# A minibinder against a cupin domain

The target is a cupin type-2 domain-containing protein from Actinomycetes.

Target sequence: MLSREIVMDQKLPEPLAVQRVEIRRITIAPGYAAGLHVHNGPVFGSIETGSAVYQVEGEAETVLRPGDVFYEPEGVRVARFDAREDGVTFLGYFLLADGVNAELVIPTT

Starting binder: MIFLVLQNFKSGSIRIIRYRLPDGKKPPTKKERKKILKEILKDVKKDKSNDSFVVDEDSGTIIALIPQN

Modelled complex:
């Protein structure tokens, strides 16, 4: 009936003391470039519709399509998470310690 | 439609498990999604690695957490 597949098994540098979970559904308009950003914690996500170009600074870019999952490590400079011409809607999963808010930082350099 | 389980382990691993409906099936109704998530949650609980769970019916997601310290 349902097919079951492990699609990621990611070891974090340290175990997370997760007290709160935030799930965001985010839509980026066709052709819009989100720009360079850094997260204050690990971010997991999945593509719901559309597609995006994903690139860690200094690495090769990839294309994420519906059903693909992704992982943005804490402190890593993500150069691109850009909607392609069909736009993109994705889910972001923020696994947070008590009292911590998910933050996105735009570096100036 | 897909359903995801994000499973957190004491080891520091995060496992993402994707459950997918067969191709050619029509999208599930809200009622069917709730039932599917209930069944997936039951399956995840057999693992006994987690005792706290967040279920988001809208996105079809379960996040399985480690026991509190």
């Amino acid at each position: 009936m349902l097919s079951r597949e492990i699609v990621m098994d990611q070891k974090l540098p340290e175990p997370l003391a997760v007290q709160r979970v935030e799930i965001r559904r985010i839509t980026i308009a066709p052709g819009y470039a989100a720009g360079l950003h850094v997260h204050n914690g690990p971010v997991f996500g999945s593509i719901e519709t559309g597609s995006a170009v994903y690139q860690v600074e200094g690495e090769a870019e990839t294309v994420l399509r519906p059903g693909d999952v992704f992982y943005e490590p804490e402190g890593v400079r993500v150069a691109r998470f850009d909607a392609r011409e069909d736009g993109v809607t994705f889910l972001g999963y923020f696994l947070l310690a008590d009292g911590v808010n998910a933050e996105l930082v735009i570096p100036t350099t | 439609m897909i359903f995801l389980v994000l499973q957190n382990f004491k080891s520091g691993s995060i496992r993402i498990i994707r459950y997918r409906l067969p191709d050619g099936k029509k999208p599930p109704t809200k009622k069917e999604r709730k039932k599917i998530l209930k069944e997936i949650l039951k399956d995840v609980k057999k693992d006994k690695s987690n005792d706290s769970f967040v279920v988001d019916e809208d996105s079809g997601t379960i996040i399985a957490l480690i026991p509190q310290n």

Every structure and every verdict on binding here comes from prediction, not measurement.

## The paired strand and its surroundings

The starting binder is the first reference, and the first candidate changes it by I16→L and I63→L. Binder I16 pairs with the backbone of target V7 and M8 and packs against them, F44 and V69. Binder I63 rests on target V21, I23 and L95. Computed binding is essentially unchanged, so the reference stays. Binder L16 keeps the pairing and touches target M8 and F44, while binder L63 has no lasting contact. The lost packing appears dispensable or offset elsewhere.

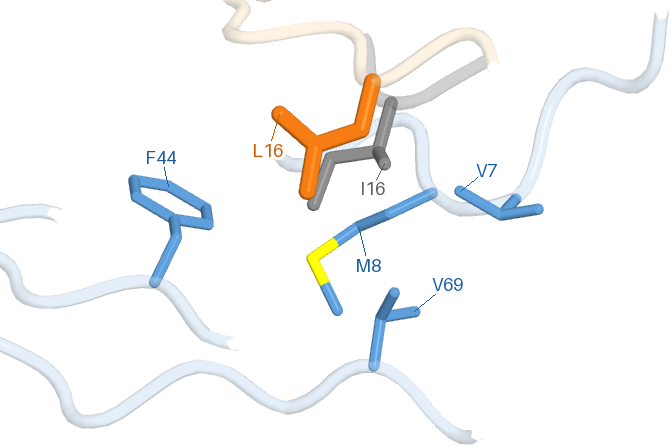
I16→L beside target V7, M8, F44 and V69, with the old side chain gray, the new one orange and target residues blue. Here and below, any dashes link polar atoms that lie close in one sampled model; only those that persist from model to model count as bonds in the text.

The next candidate combines L21→I, I36→Y, D58→W and L65→W. Binder L21 packs against target L2, which I36 only grazes; D58 forms a salt bridge with target R25, and L65 covers target V18 and V21. The candidate underperforms in silico and is dropped. The binder shifts, loses packing on target Y93 and seats neither tryptophan, which suggests the added bulk fits poorly.

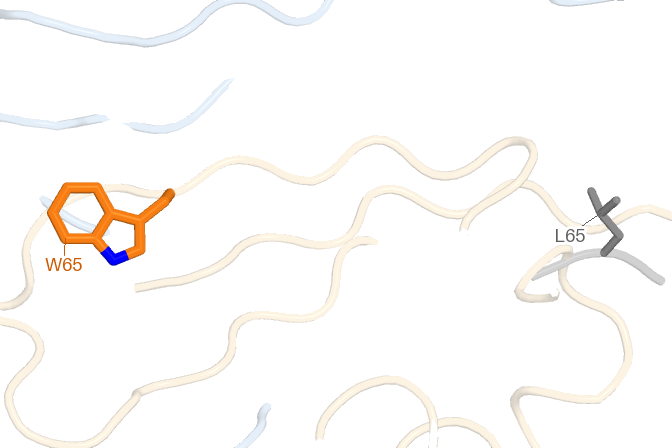
L65→W, with the old binder overlaid on the new pose.

Y19→F and P22→I alter a tyrosine that lies on target L2 and R4, hydrogen-bonding to the latter, and a proline that touches target M1. The candidate scores about level with the reference and is not kept. Phenylalanine retains the packing without the hydrogen bond, and isoleucine pairs with the backbone of target M1. These effects may cancel, or both may be minor.

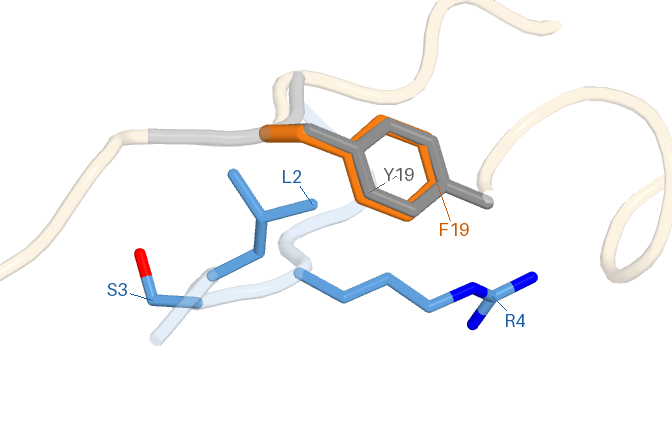
Y19→F beside target L2, S3 and R4.

G12→M and L21→F replace a glycine paired with the backbone of target L12 and the leucine on target L2. Computed binding goes down. Methionine reaches target P15, but phenylalanine leaves target L2 and the binder's first strand loses target V69 and Y93, losses that probably outweigh the gain.

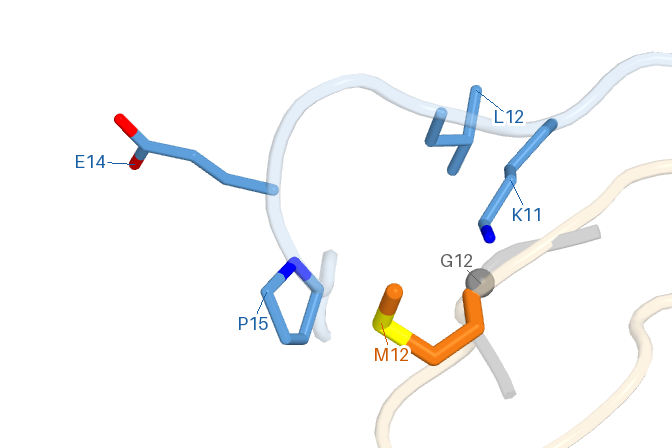
G12→M near target K11, L12, E14 and P15.

Binder L6 touches target Y93, while S13 brushes target D9, Q10 and K11. Making L6→I and S13→T is predicted to strengthen binding, and this candidate becomes the reference. Isoleucine stays on target Y93 and threonine settles against target D9. Both are β-branched residues that suit strands and may steady the sheet, although their contributions cannot be separated.

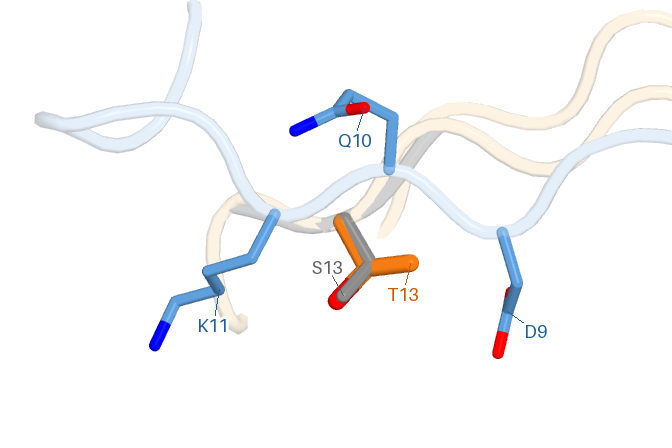
S13→T beside target D9, Q10 and K11.

Next come I2→A, at a residue touching target G67, and R20→T, at one paired with the backbone of target S3. The candidate scores above the reference and replaces it. Alanine gives up its contact, threonine preserves the pairing, and binder I36 now meets target L2. Threonine's preference for strands may help, but the contacts offer no clear explanation.

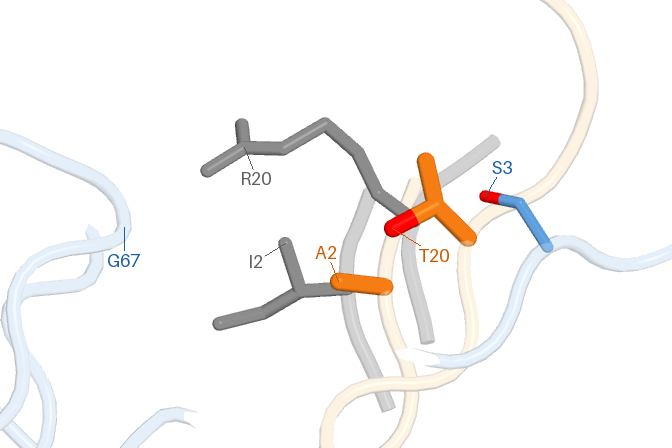
R20→T and I2→A with target S3 and G67.

## The hydrophobic patch and the outlying loops

I16→L, over target V7, M8, F44 and V69, now comes with K34→R, D51→R and E57→L, at positions without stable target contacts. The combination outperforms the reference in silico and is carried forward. Binder L16 packs against target M8, F44 and V69. Binder R51 lies on target Q19 and hydrogen-bonds to its backbone, the backbone of binder L57 bonds to target R25, and binder R34 remains unengaged. The new loop contacts are a plausible source of the gain, though no change is isolated.

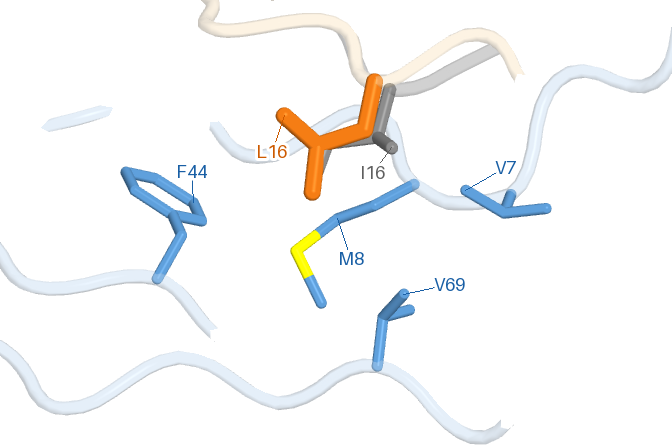
I16→L among target V7, M8, F44 and V69.

L16→Y and I40→W enlarge the leucine on target M8, F44 and V69 and a helix residue that skims target L2. Computed binding goes down sharply, so the reference stands. Tyrosine trades target V69 for Y93, and tryptophan meets target L2 while binder L21 loses it. Either ring may crowd its neighbours out of place.

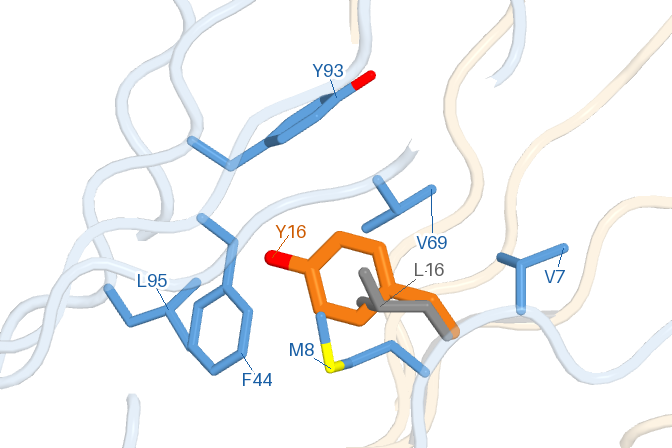
L16→Y among target V7, M8, F44, V69, Y93 and L95.

Another candidate carries G12→A, R18→K, E39→M and I62→N. Binder G12 pairs with target L12, and R18 forms a salt bridge with target E5 while contacting V7 and G67. Binder E39 touches target L2, and I62 covers target V21 and I23. The candidate scores far below the reference. Lysine keeps the backbone bonds but not the salt bridge, and asparagine hardly reaches target I23. These losses likely exceed what alanine gains at target E14 and P15, or methionine at target R4.

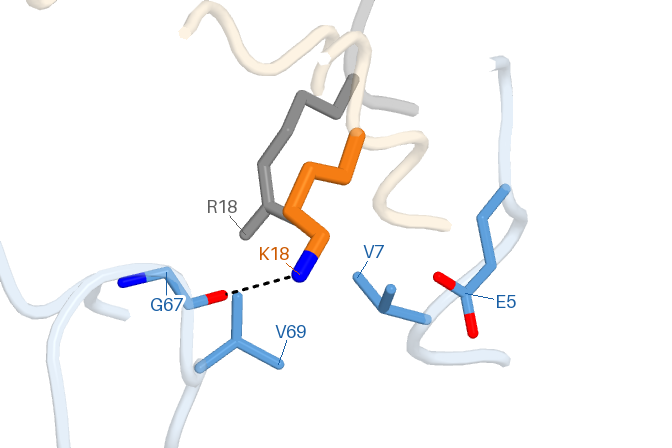
R18→K beside target E5, V7, G67 and V69.

## Around target R4, D9 and R25

I6→F, R15→Y, Y19→W and G60→V arrive together. The isoleucine sits on target V21 and Y93, the arginine on target I6 and D9, and the tyrosine on target L2 and R4; the glycine lies just within reach of target I23, R25 and L91. The set is predicted to weaken binding greatly. No reliable bound structure emerges, so crowding and loss of the salt bridge to target D9 remain conjectures.

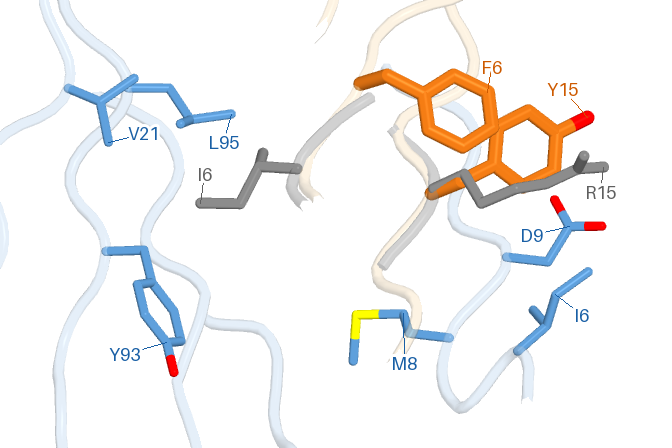
R15→Y and I6→F with target I6, M8, D9, V21, Y93 and L95.

The next changes are I6→L, I17→M, E39→Q and L57→M. The old residues contact, respectively, target V21 and Y93, target R4, target L2 and, through the binder backbone, target R25. This candidate underperforms in silico. Binder M17 spreads over target R4, E5 and I6, and binder M57 keeps the backbone bond. However, binder L6 moves to target L95 and glutamine nearly leaves target L2, which may account for the decline.

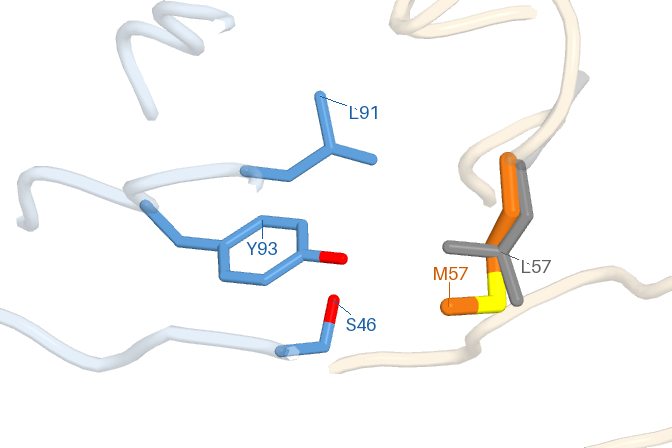
L57→M with target S46, L91 and Y93.

S11→N, T13→E, R15→E and D43→L follow. Binder S11 grazes target K11 and P15, T13 rests on target D9, and R15 and D43 form salt bridges with target D9 and R4, respectively. Computed binding goes down. Asparagine changes little, but the salt bridges disappear and both glutamates sit near target D9, making charge mismatch the likely cause.

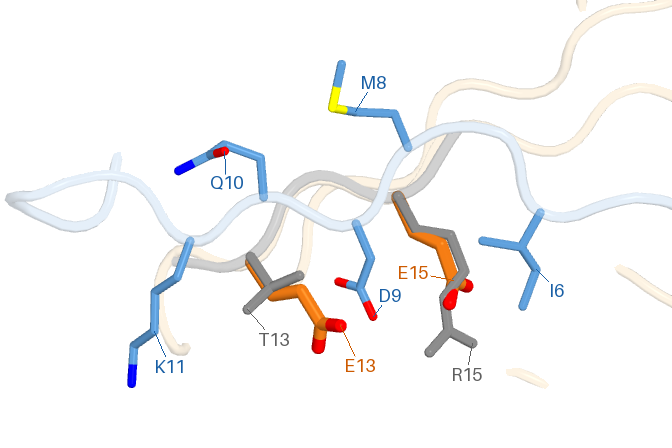
R15→E and T13→E beside target I6, M8, D9, Q10 and K11.

## The face of the target's sheet

L16→K and I62→V change the leucine on target M8, F44 and V69 and the isoleucine covering target V21 and I23. The pair scores far below the reference. Lysine keeps the strand pairing and bonds to the backbone of target G45, but leaves F44 and V69, while valine scarcely reaches its two partners. A charge in nonpolar surroundings and thinner packing probably both cost something.

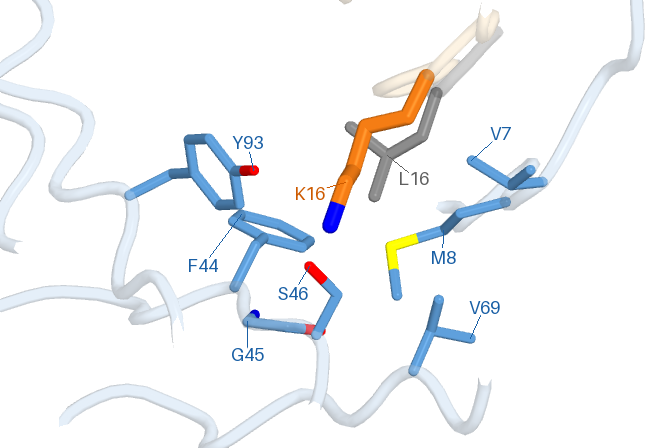
L16→K among target V7, M8, F44, G45, V69 and Y93.

N8→S, I14→M, I17→V and S59→K form the next candidate. Binder N8 bonds to the backbone of target L16 and touches V18, while I14 packs against target L12, F44 and L95. Binder I17 meets target R4, and S59 skims target R25. Together the changes are predicted to weaken binding. Methionine adds target V18, valine retains target R4, and the lysine backbone bonds to target R25. Serine, perhaps too short, loses contact, and the bond from binder R51 to target Q19 also goes; either loss could matter.

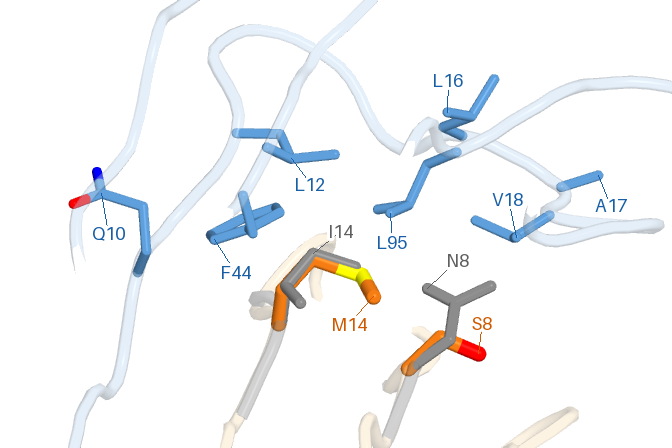
I14→M and N8→S with target Q10, L12, L16, V18, F44 and L95.

I14→Q, L16→R, T20→L and I62→W replace two side chains resting on target F44, the threonine paired with target S3, and the isoleucine on target V21 and I23. Computed binding goes down steeply. The complex cannot be modelled reliably, but polar groups facing the hydrophobic patch and an oversized tryptophan are plausible causes.

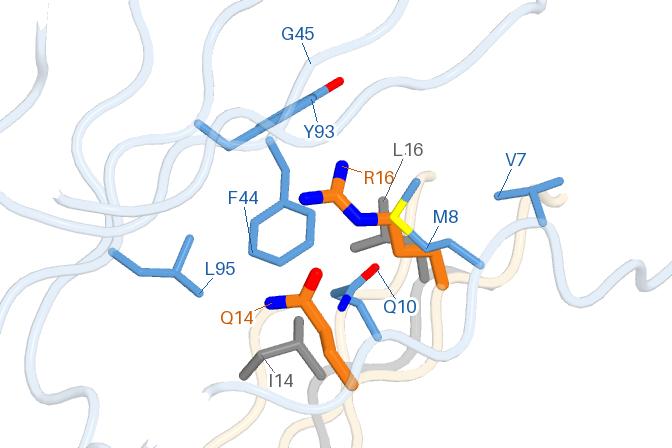
L16→R and I14→Q, overlaid on the reference's pose, near target V7, M8, Q10, F44, Y93 and L95.

L16→I and T20→R restore two starting residues, in place of the leucine on target M8, F44 and V69 and the threonine paired with target S3. The candidate underperforms in silico. Both positions keep their backbone pairing, and isoleucine touches target V7 instead of V69. Binder R15 also loses packing on target D9, but these modest shifts do not clearly explain the result.

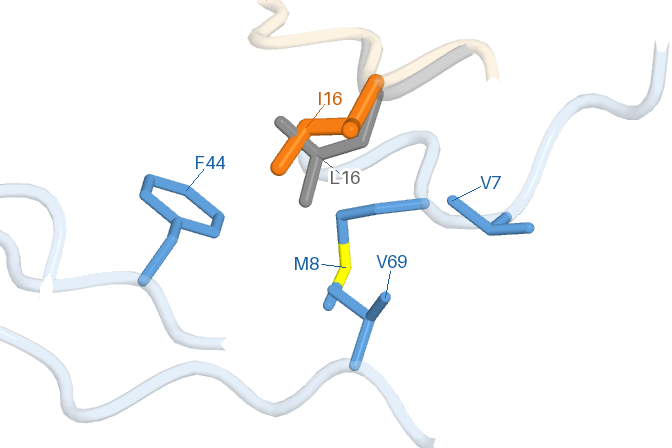
L16→I among target V7, M8, F44 and V69.

I6→V and G60→Y shorten the side chain on target V21 and Y93 and enlarge the glycine near target I23, R25 and L91. This candidate scores far below the reference. Valine only brushes target V21, tyrosine only skims target E48, and contacts with target V18 and Q19 are lost elsewhere. The ring may displace the binder, and valine may be too short to hold its place.

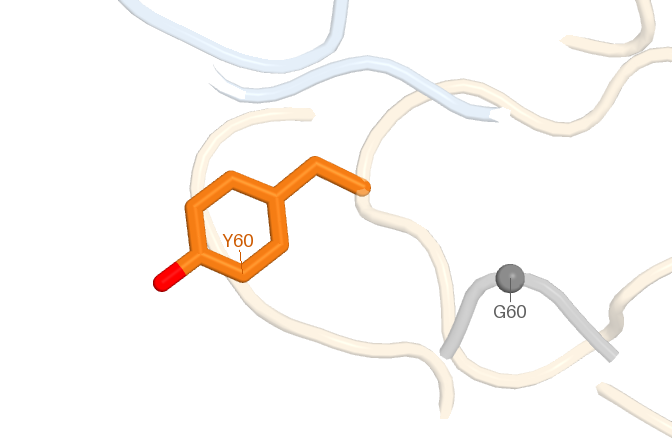
G60→Y, with the old binder overlaid on the new pose.

## The whole interface

The best design is the seventh candidate, which carries I2→A, L6→I, S13→T, I16→L, R20→T, K34→R, D51→R and E57→L. It far outperforms the starting binder in silico, and its interface is predicted with confidence.

Final binder: MAFLVIQNFKSGTIRLIRYTLPDGKKPPTKKERRKILKEILKDVKKDKSNRSFVVDLDSGTIIALIPQN

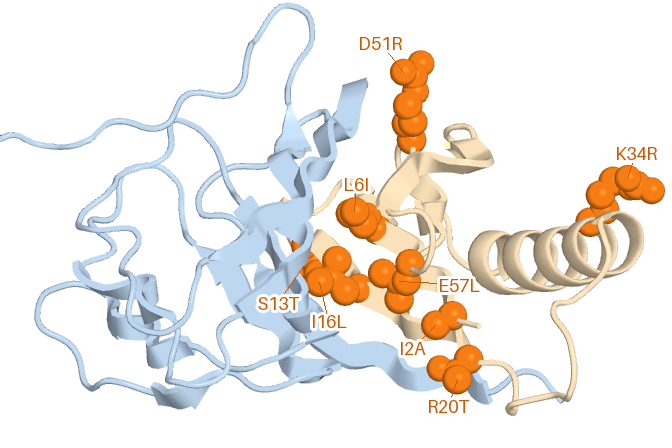
The final complex, with the target pale blue, the binder pale orange and side chains that differ from the start as orange spheres.

The predictions favor a binder strand, residues 12 to 20, that pairs backbone to backbone with the target from S3 to L12. Medium aliphatic side chains cover the adjoining hydrophobic face: binder I14 and L16 around target F44, binder I6 on target V21 and Y93, and binder I62 on target V21 and I23. Complementary charges flank them, with binder R15, R18 and D43 facing target D9, E5 and R4. Threonines at binder 13 and 20, and contacts from binder N8, R51 and the backbone of L57, accompany the best computed binding, though none is tested alone.

The predictions disfavor combinations that put charge or an aromatic ring at binder 16, polar groups at 14 or 62, acids near target D9, or large rings at binder 6, 60 or 65.